Student: A tryptophan in a loop stands out at this site on the target, a bacterial bleomycin resistance protein.

The target sequence is: MTTNPDLVPELAVTDYEASRRFWCDLVGFSLRYERPEEGFGYLVMGRAHLMLDQIDQGRTWATGPLEFPLGRGINFEVQVDNLDGTLQRITEAGWPIFVEPEEKWYRAGDVEIGVRQFLIQDPDGYLVRLQQGIGEKPTSKTHADCTQDVRSSD

The starting binder, a 70-residue minibinder with two helices, is: GERRREIIRQIYSARRRQLLALHEVLAAQRKAEEESGGPTPEIEAKYKARKKAIRRRFKAEIDALDAQLQ

Predicted structure:
Amino acid sequence: MTTNPDLVPELAVTDYEASRRFWCDLVGFSLRYERPEEGFGYLVMGRAHLMLDQIDQGRTWATGPLEFPLGRGINFEVQVDNLDGTLQRITEAGWPIFVEPEEKWYRAGDVEIGVRQFLIQDPDGYLVRLQQGIGEKPTSKTHADCTQDVRSSD
Amino acid sequence: GERRREIIRQIYSARRRQLLALHEVLAAQRKAEEESGGPTPEIEAKYKARKKAIRRRFKAEIDALDAQLQ
């Protein structure tokens, strides 16, 4: 029934159970299957798939020394259906917020795309950008209209 | 209620303290490996045992907190 995405990140983690609890209970992933004797879990939330692999028990394909925070230079943008609910769960658990909630609008061709987002780190420092779309609007022509309107319509 | 939320905060505080301790052990292992010219079976066994002990200690703390949620 469910097709795996063509790209699935696998995170090296220091403690599988702590990471599984974070990604499932705070972020909202569901456990699809696990091999706890190998420190491995496969997690899904909507179309997002993620694997956790504990450094002492699983495969080790580290390209260099592992130093906190892990995943330097990467962030995981994760779409959620209810950002405020996710934020409430995280803050009620006392988990630190890396970047406080913000609203951003950015140009995407003929529209502007609006998002709300906040950032946290997972237990090993992997940066997670939790995001919810808040709509699109047409790109404003007000600046162009203003320069044309200076003498045209009056 | 309020008591339940406080216990949940304590659980995640314990998880964060556990992960900090595990990363301190990773840093110590790396330093030992640098000083010995690379990883050795003795270093790997020593630090694997230390990480396992940390996981067991914090699991006991978290299990005790989980029991209060019942």

Tutor: All structures and binding changes here are computed, and no measurement confirms them. Each round mutates the parent, meaning the best binder so far.

Student: The binder's Arg15, on helix 1, lies against target Arg21, a like charge. In which direction does isoleucine in place of Arg15 push predicted binding?

Tutor: Sharply downward. The variant has no reliable pose on the target. Removing a repulsion sounds helpful, and the contacts don't explain the loss.

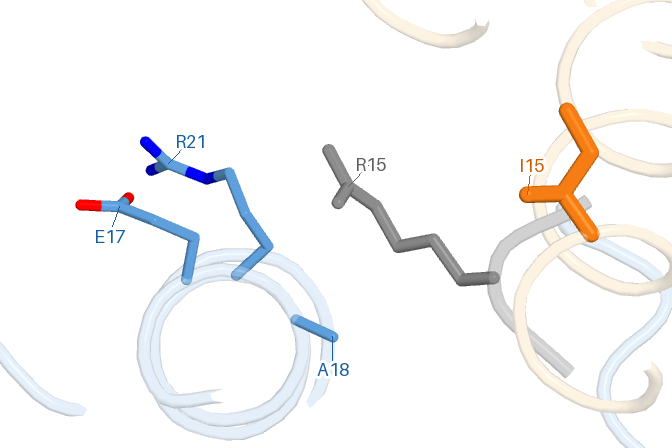
Isoleucine (orange) in place of Arg15 (gray), overlaid on the parent's pose, with target Glu17, Ala18 and Arg21 in blue. Only one of the repeated predictions is pictured each time, with dashes for its possible hydrogen bonds; a bond that most other predictions lack is treated as absent in the text.

Student: Leu19 rests against target Pro123. With alanine in place of Leu19, is the variant expected to bind less well than the parent?

Tutor: No, far better, and it becomes the parent. Ala19 still meets Pro123, and binder Leu20 now reaches target Phe68, although binder Arg5, Ile8 and Arg55 lose some packing. A smaller side chain may let the helix settle more comfortably.

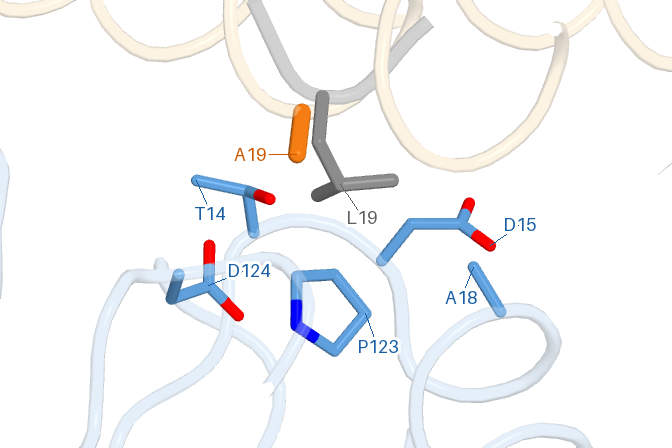
Alanine in place of Leu19, with target Thr14, Asp15, Ala18, Pro123 and Asp124.

Student: Gln18 touches target Asp15 and hydrogen-bonds to it. True or false: phenylalanine in place of Gln18 is predicted to favor binding.

Tutor: False; it strongly disfavors it in the model. The ring touches Asp15 but cannot supply the hydrogen bond, probably a poor trade beside a carboxylate.

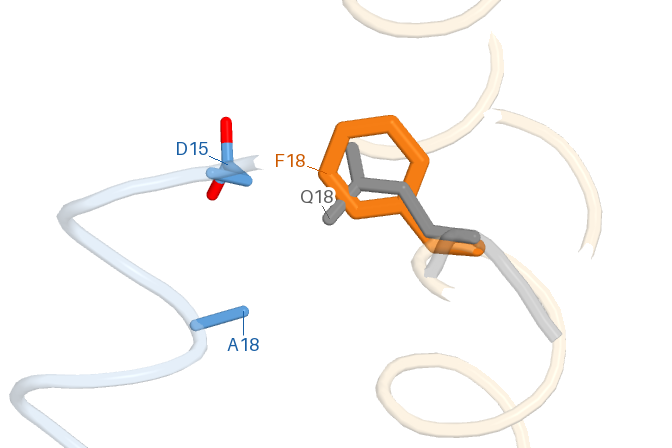
Phenylalanine in place of Gln18, with target Asp15 and Ala18.

Student: At that same contact with Asp15, which way does tyrosine in place of Gln18 push computed binding?

Tutor: Far downward. Despite its hydroxyl, tyrosine finds no lasting contact, though binder Ile8 regains target Ala93. Both rings seem less suited to Asp15 than a flexible amide.

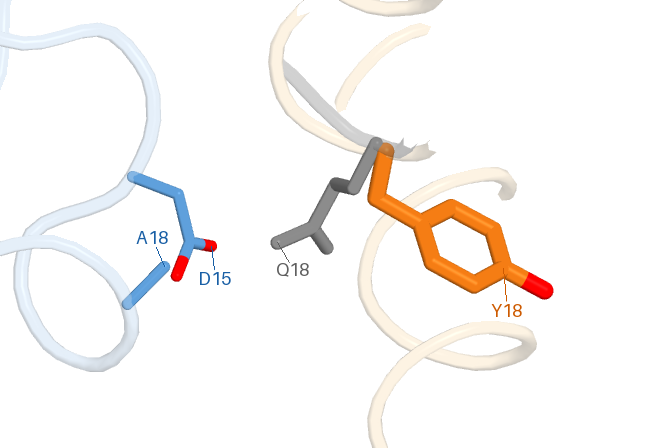
Tyrosine in place of Gln18, with target Asp15 and Ala18.

Student: His23 nestles among target Thr14, Phe68 and Leu70 and hydrogen-bonds to Asp124. Is predicted binding weaker with tyrosine in place of His23?

Tutor: No, about the same, so the parent stays. Tyrosine keeps those interactions and adds packing against target Glu67 and Asp124, while binder Leu20 leaves Phe68. Either polar ring appears to serve.

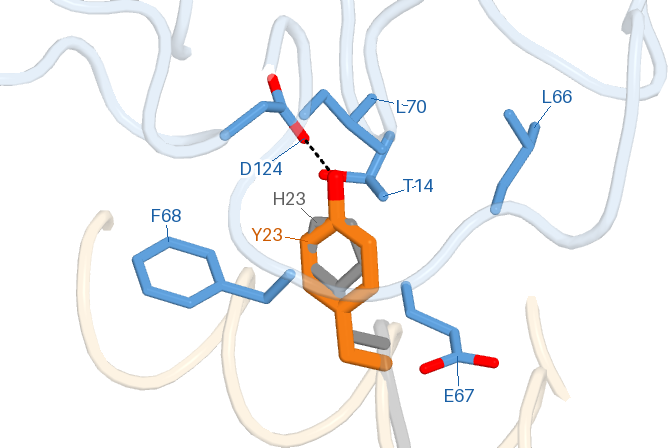
Tyrosine in place of His23, with target Thr14, Leu66, Glu67, Phe68, Leu70 and Asp124.

Student: The parent's Leu20 touches target Phe68. True or false: phenylalanine in place of Leu20 would favor modelled binding.

Tutor: False; the prediction is essentially unaffected, and leucine stays. Phe20 makes no consistent contact with the target, which suggests that this position contributes little.

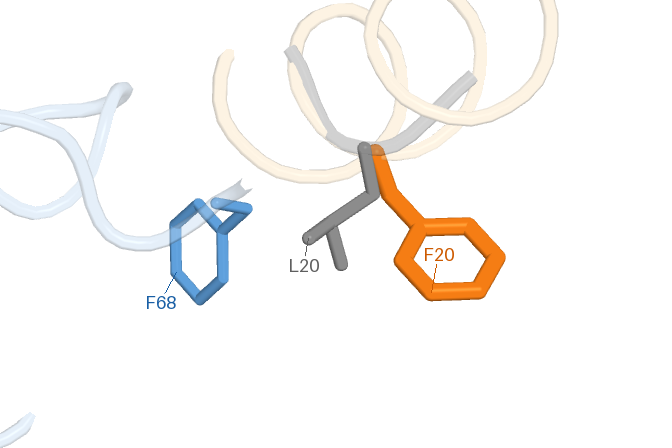
Phenylalanine in place of Leu20, with target Phe68.

Student: Back at the histidine that bonds to target Asp124, where does methionine in place of His23 send predicted binding?

Tutor: Steeply downward, with no dependable pose. Methionine lacks both the ring and the hydrogen-bond donor that histidine and tyrosine share, so either or both may matter.

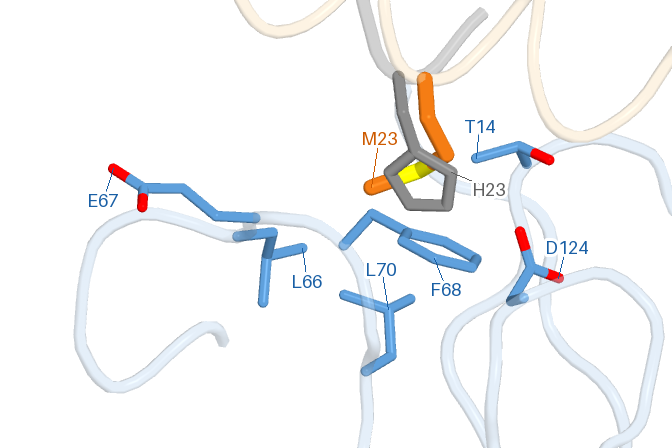
Methionine in place of His23, with target Thr14, Leu66, Glu67, Phe68, Leu70 and Asp124.

Student: On helix 2, Lys51 forms a salt bridge with target Asp56. With arginine in place of Lys51, should we expect weaker binding?

Tutor: No, it is predicted to bind better, and this is the new parent. Arg51 keeps the bridge and also packs against Asp56. Binder Lys48 now hydrogen-bonds to that aspartate's backbone, and binder Arg55 touches target Gln54. The broad guanidinium group may steady the helix against this loop.

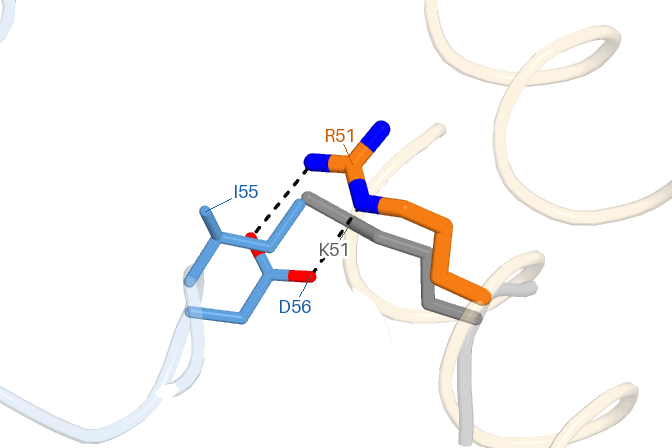
Arginine in place of Lys51, with target Ile55 and Asp56.

Student: Arg9, on helix 1, lies along target Ala93 and Gly94. True or false: methionine in place of Arg9 would favor computed binding.

Tutor: False; the predicted loss is large. Methionine keeps both contacts, yet the distant binder residues Leu26 and Arg55 let go of target Ile55. The binder may shift, but the local contacts don't say why.

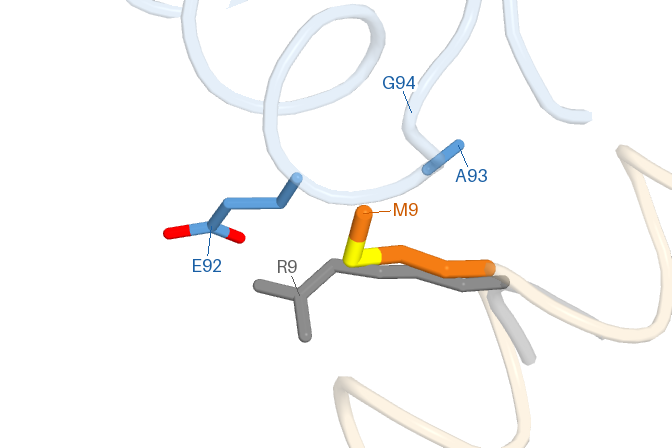
Methionine in place of Arg9, with target Glu92, Ala93 and Gly94.

Student: Arg51 pairs with target Asp56. In which direction does valine in place of Arg51 move predicted binding?

Tutor: Downward. Valine only grazes Asp56, and binder Lys48 loses its hold there too. Reaching this aspartate probably takes a long, positive side chain.

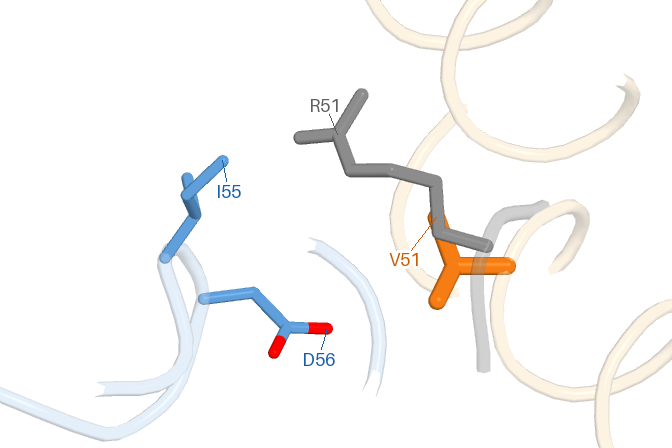
Valine in place of Arg51, with target Ile55 and Asp56.

Student: Arg16 leans on the target's loop tryptophan, Trp95, and on Pro96. With lysine in place of Arg16, does the modelled variant bind less well?

Tutor: No, about as well, and arginine stays. Lysine touches the same pair, presumably because either long side chain can lie against the rings.

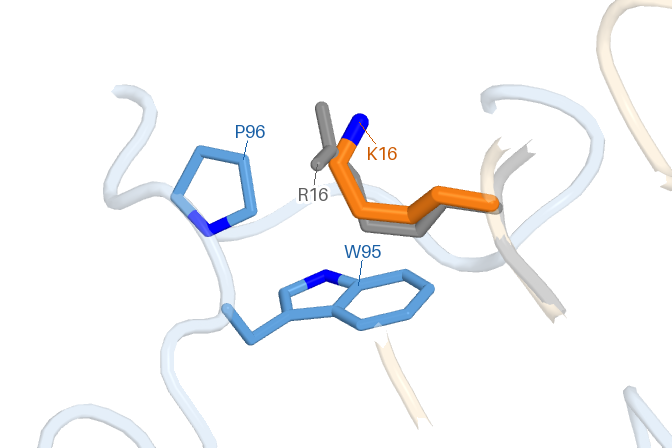
Lysine in place of Arg16, with target Trp95 and Pro96.

Student: In the present parent, Arg15 touches target Ala18 and the like-charged Arg21. True or false: isoleucine in place of Arg15 is predicted to favor binding here.

Tutor: True, and it is carried forward. Ile15 contacts target Ala18, Arg21, Trp95 and Pro123. Binder Tyr12 also reaches Arg21, and binder Lys59 forms a salt bridge with target Glu17. Relief of charge repulsion plausibly helps. The same mutation fares badly in the starting design, so its benefit seems to depend on the binder's Ala19, Arg51 or both.

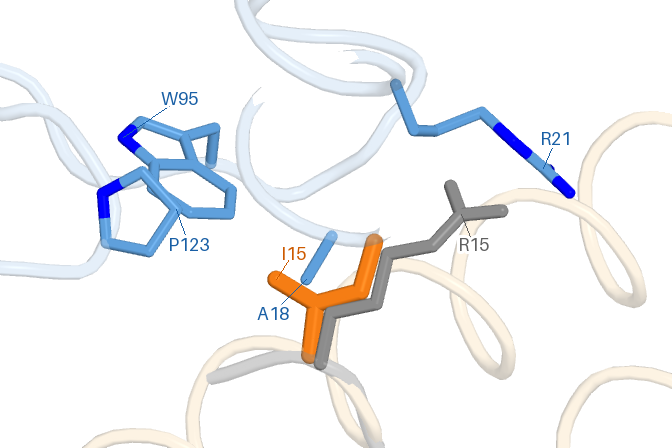
Isoleucine in place of Arg15, with target Ala18, Arg21, Trp95 and Pro123.

Student: Leu22 sits against target Thr14. Which way does asparagine in place of Leu22 push expected binding?

Tutor: A long way downward, and no convincing pose emerges. A shorter, polar amide probably cannot replace leucine's nonpolar cover over the threonine.

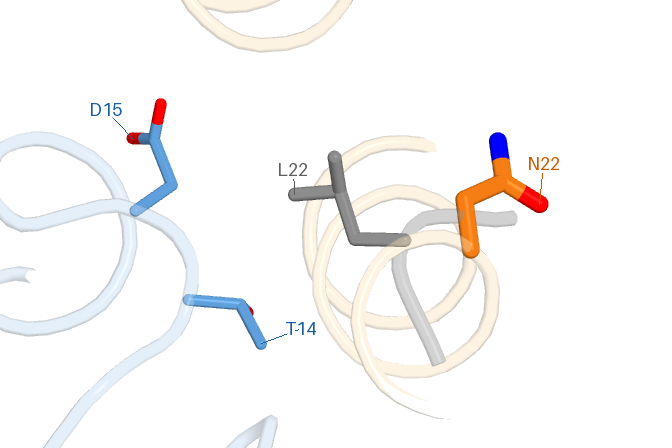
Asparagine in place of Leu22, overlaid on the parent's pose, with target Thr14 and Asp15.

Student: Arg55, on helix 2, hydrogen-bonds to the target backbone at Thr14 and Ile55, touches Asp15 and Gln54, and forms a salt bridge with Asp56. Is predicted binding weaker with proline in place of Arg55?

Tutor: Yes, weaker. Proline merely brushes Asp15, though binder Gln18 regains its hydrogen bond there. Losing arginine's network is the likely cost, and proline may also distort the helix.

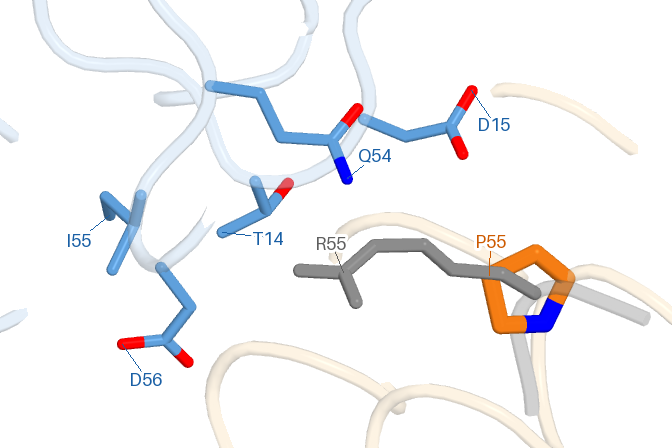
Proline in place of Arg55, with target Thr14, Asp15, Gln54, Ile55 and Asp56.

Student: Ile15 meets target Ala18, Arg21, Trp95 and Pro123. True or false: leucine in place of Ile15 would favor computed binding.

Tutor: False; the prediction hardly moves, so isoleucine remains. Leucine keeps only Ala18 and Arg21, while binder Ile11 picks up Arg21 too. Being uncharged and nonpolar may matter more here than reaching Trp95 and Pro123.

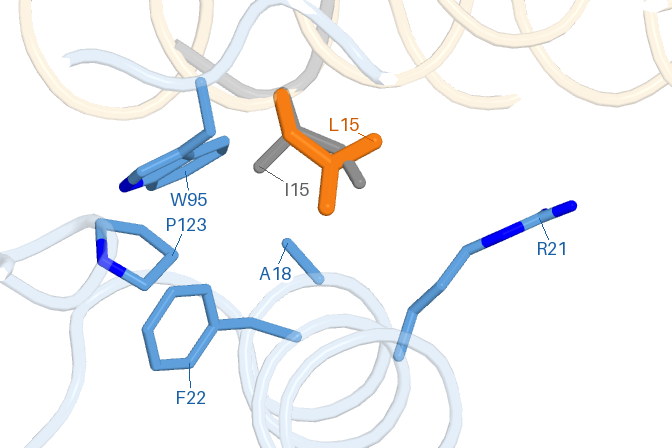
Leucine in place of Ile15, with target Ala18, Arg21, Phe22, Trp95 and Pro123.

Student: Ile62, on helix 2, scarcely reaches target Arg21. In which direction does aspartate in place of Ile62 push predicted binding?

Tutor: Sharply downward, leaving no trustworthy pose. So faint a contact doesn't explain that. Perhaps isoleucine helps hold the binder's helices together, a job ill suited to a charged residue.

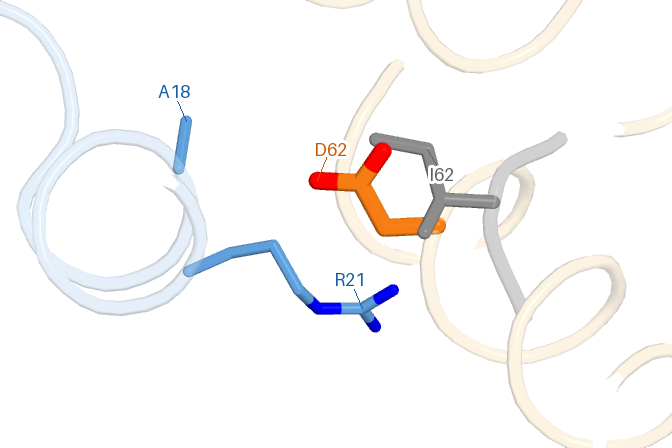
Aspartate in place of Ile62, overlaid on the parent's pose, with target Ala18 and Arg21.

Student: Which design comes out best overall?

Tutor: The one with alanine in place of Leu19, arginine in place of Lys51 and isoleucine in place of Arg15. It has a confidently modelled interface and is predicted to bind far better than the start.

Its sequence is: GERRREIIRQIYSAIRRQALALHEVLAAQRKAEEESGGPTPEIEAKYKARRKAIRRRFKAEIDALDAQLQ

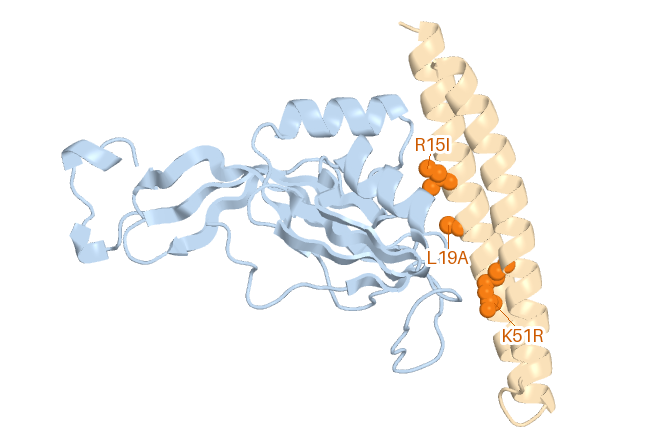
The whole final complex, with the target pale blue, the binder pale orange and the side chains that differ from the start as orange spheres.

Student: So what does this target want from a binder?

Tutor: On helix 1, the predictions favor a small residue at 19 against target Pro123, glutamine at 18 beside Asp15, leucine at 22 over Thr14, and a hydrogen-bonding ring at 23 for Asp124. They prefer arginine to methionine at 9 and accept arginine or lysine at 16 against Trp95. With the binder's Ala19 and Arg51 present, they favor isoleucine or leucine at 15 beside target Arg21.

On helix 2, they favor arginines at 51 and 55, facing the target's Asp56 loop, and a nonpolar isoleucine at 62. They argue against aromatic rings at 18, asparagine at 22, methionine at 23, valine at 51, proline at 55 and aspartate at 62.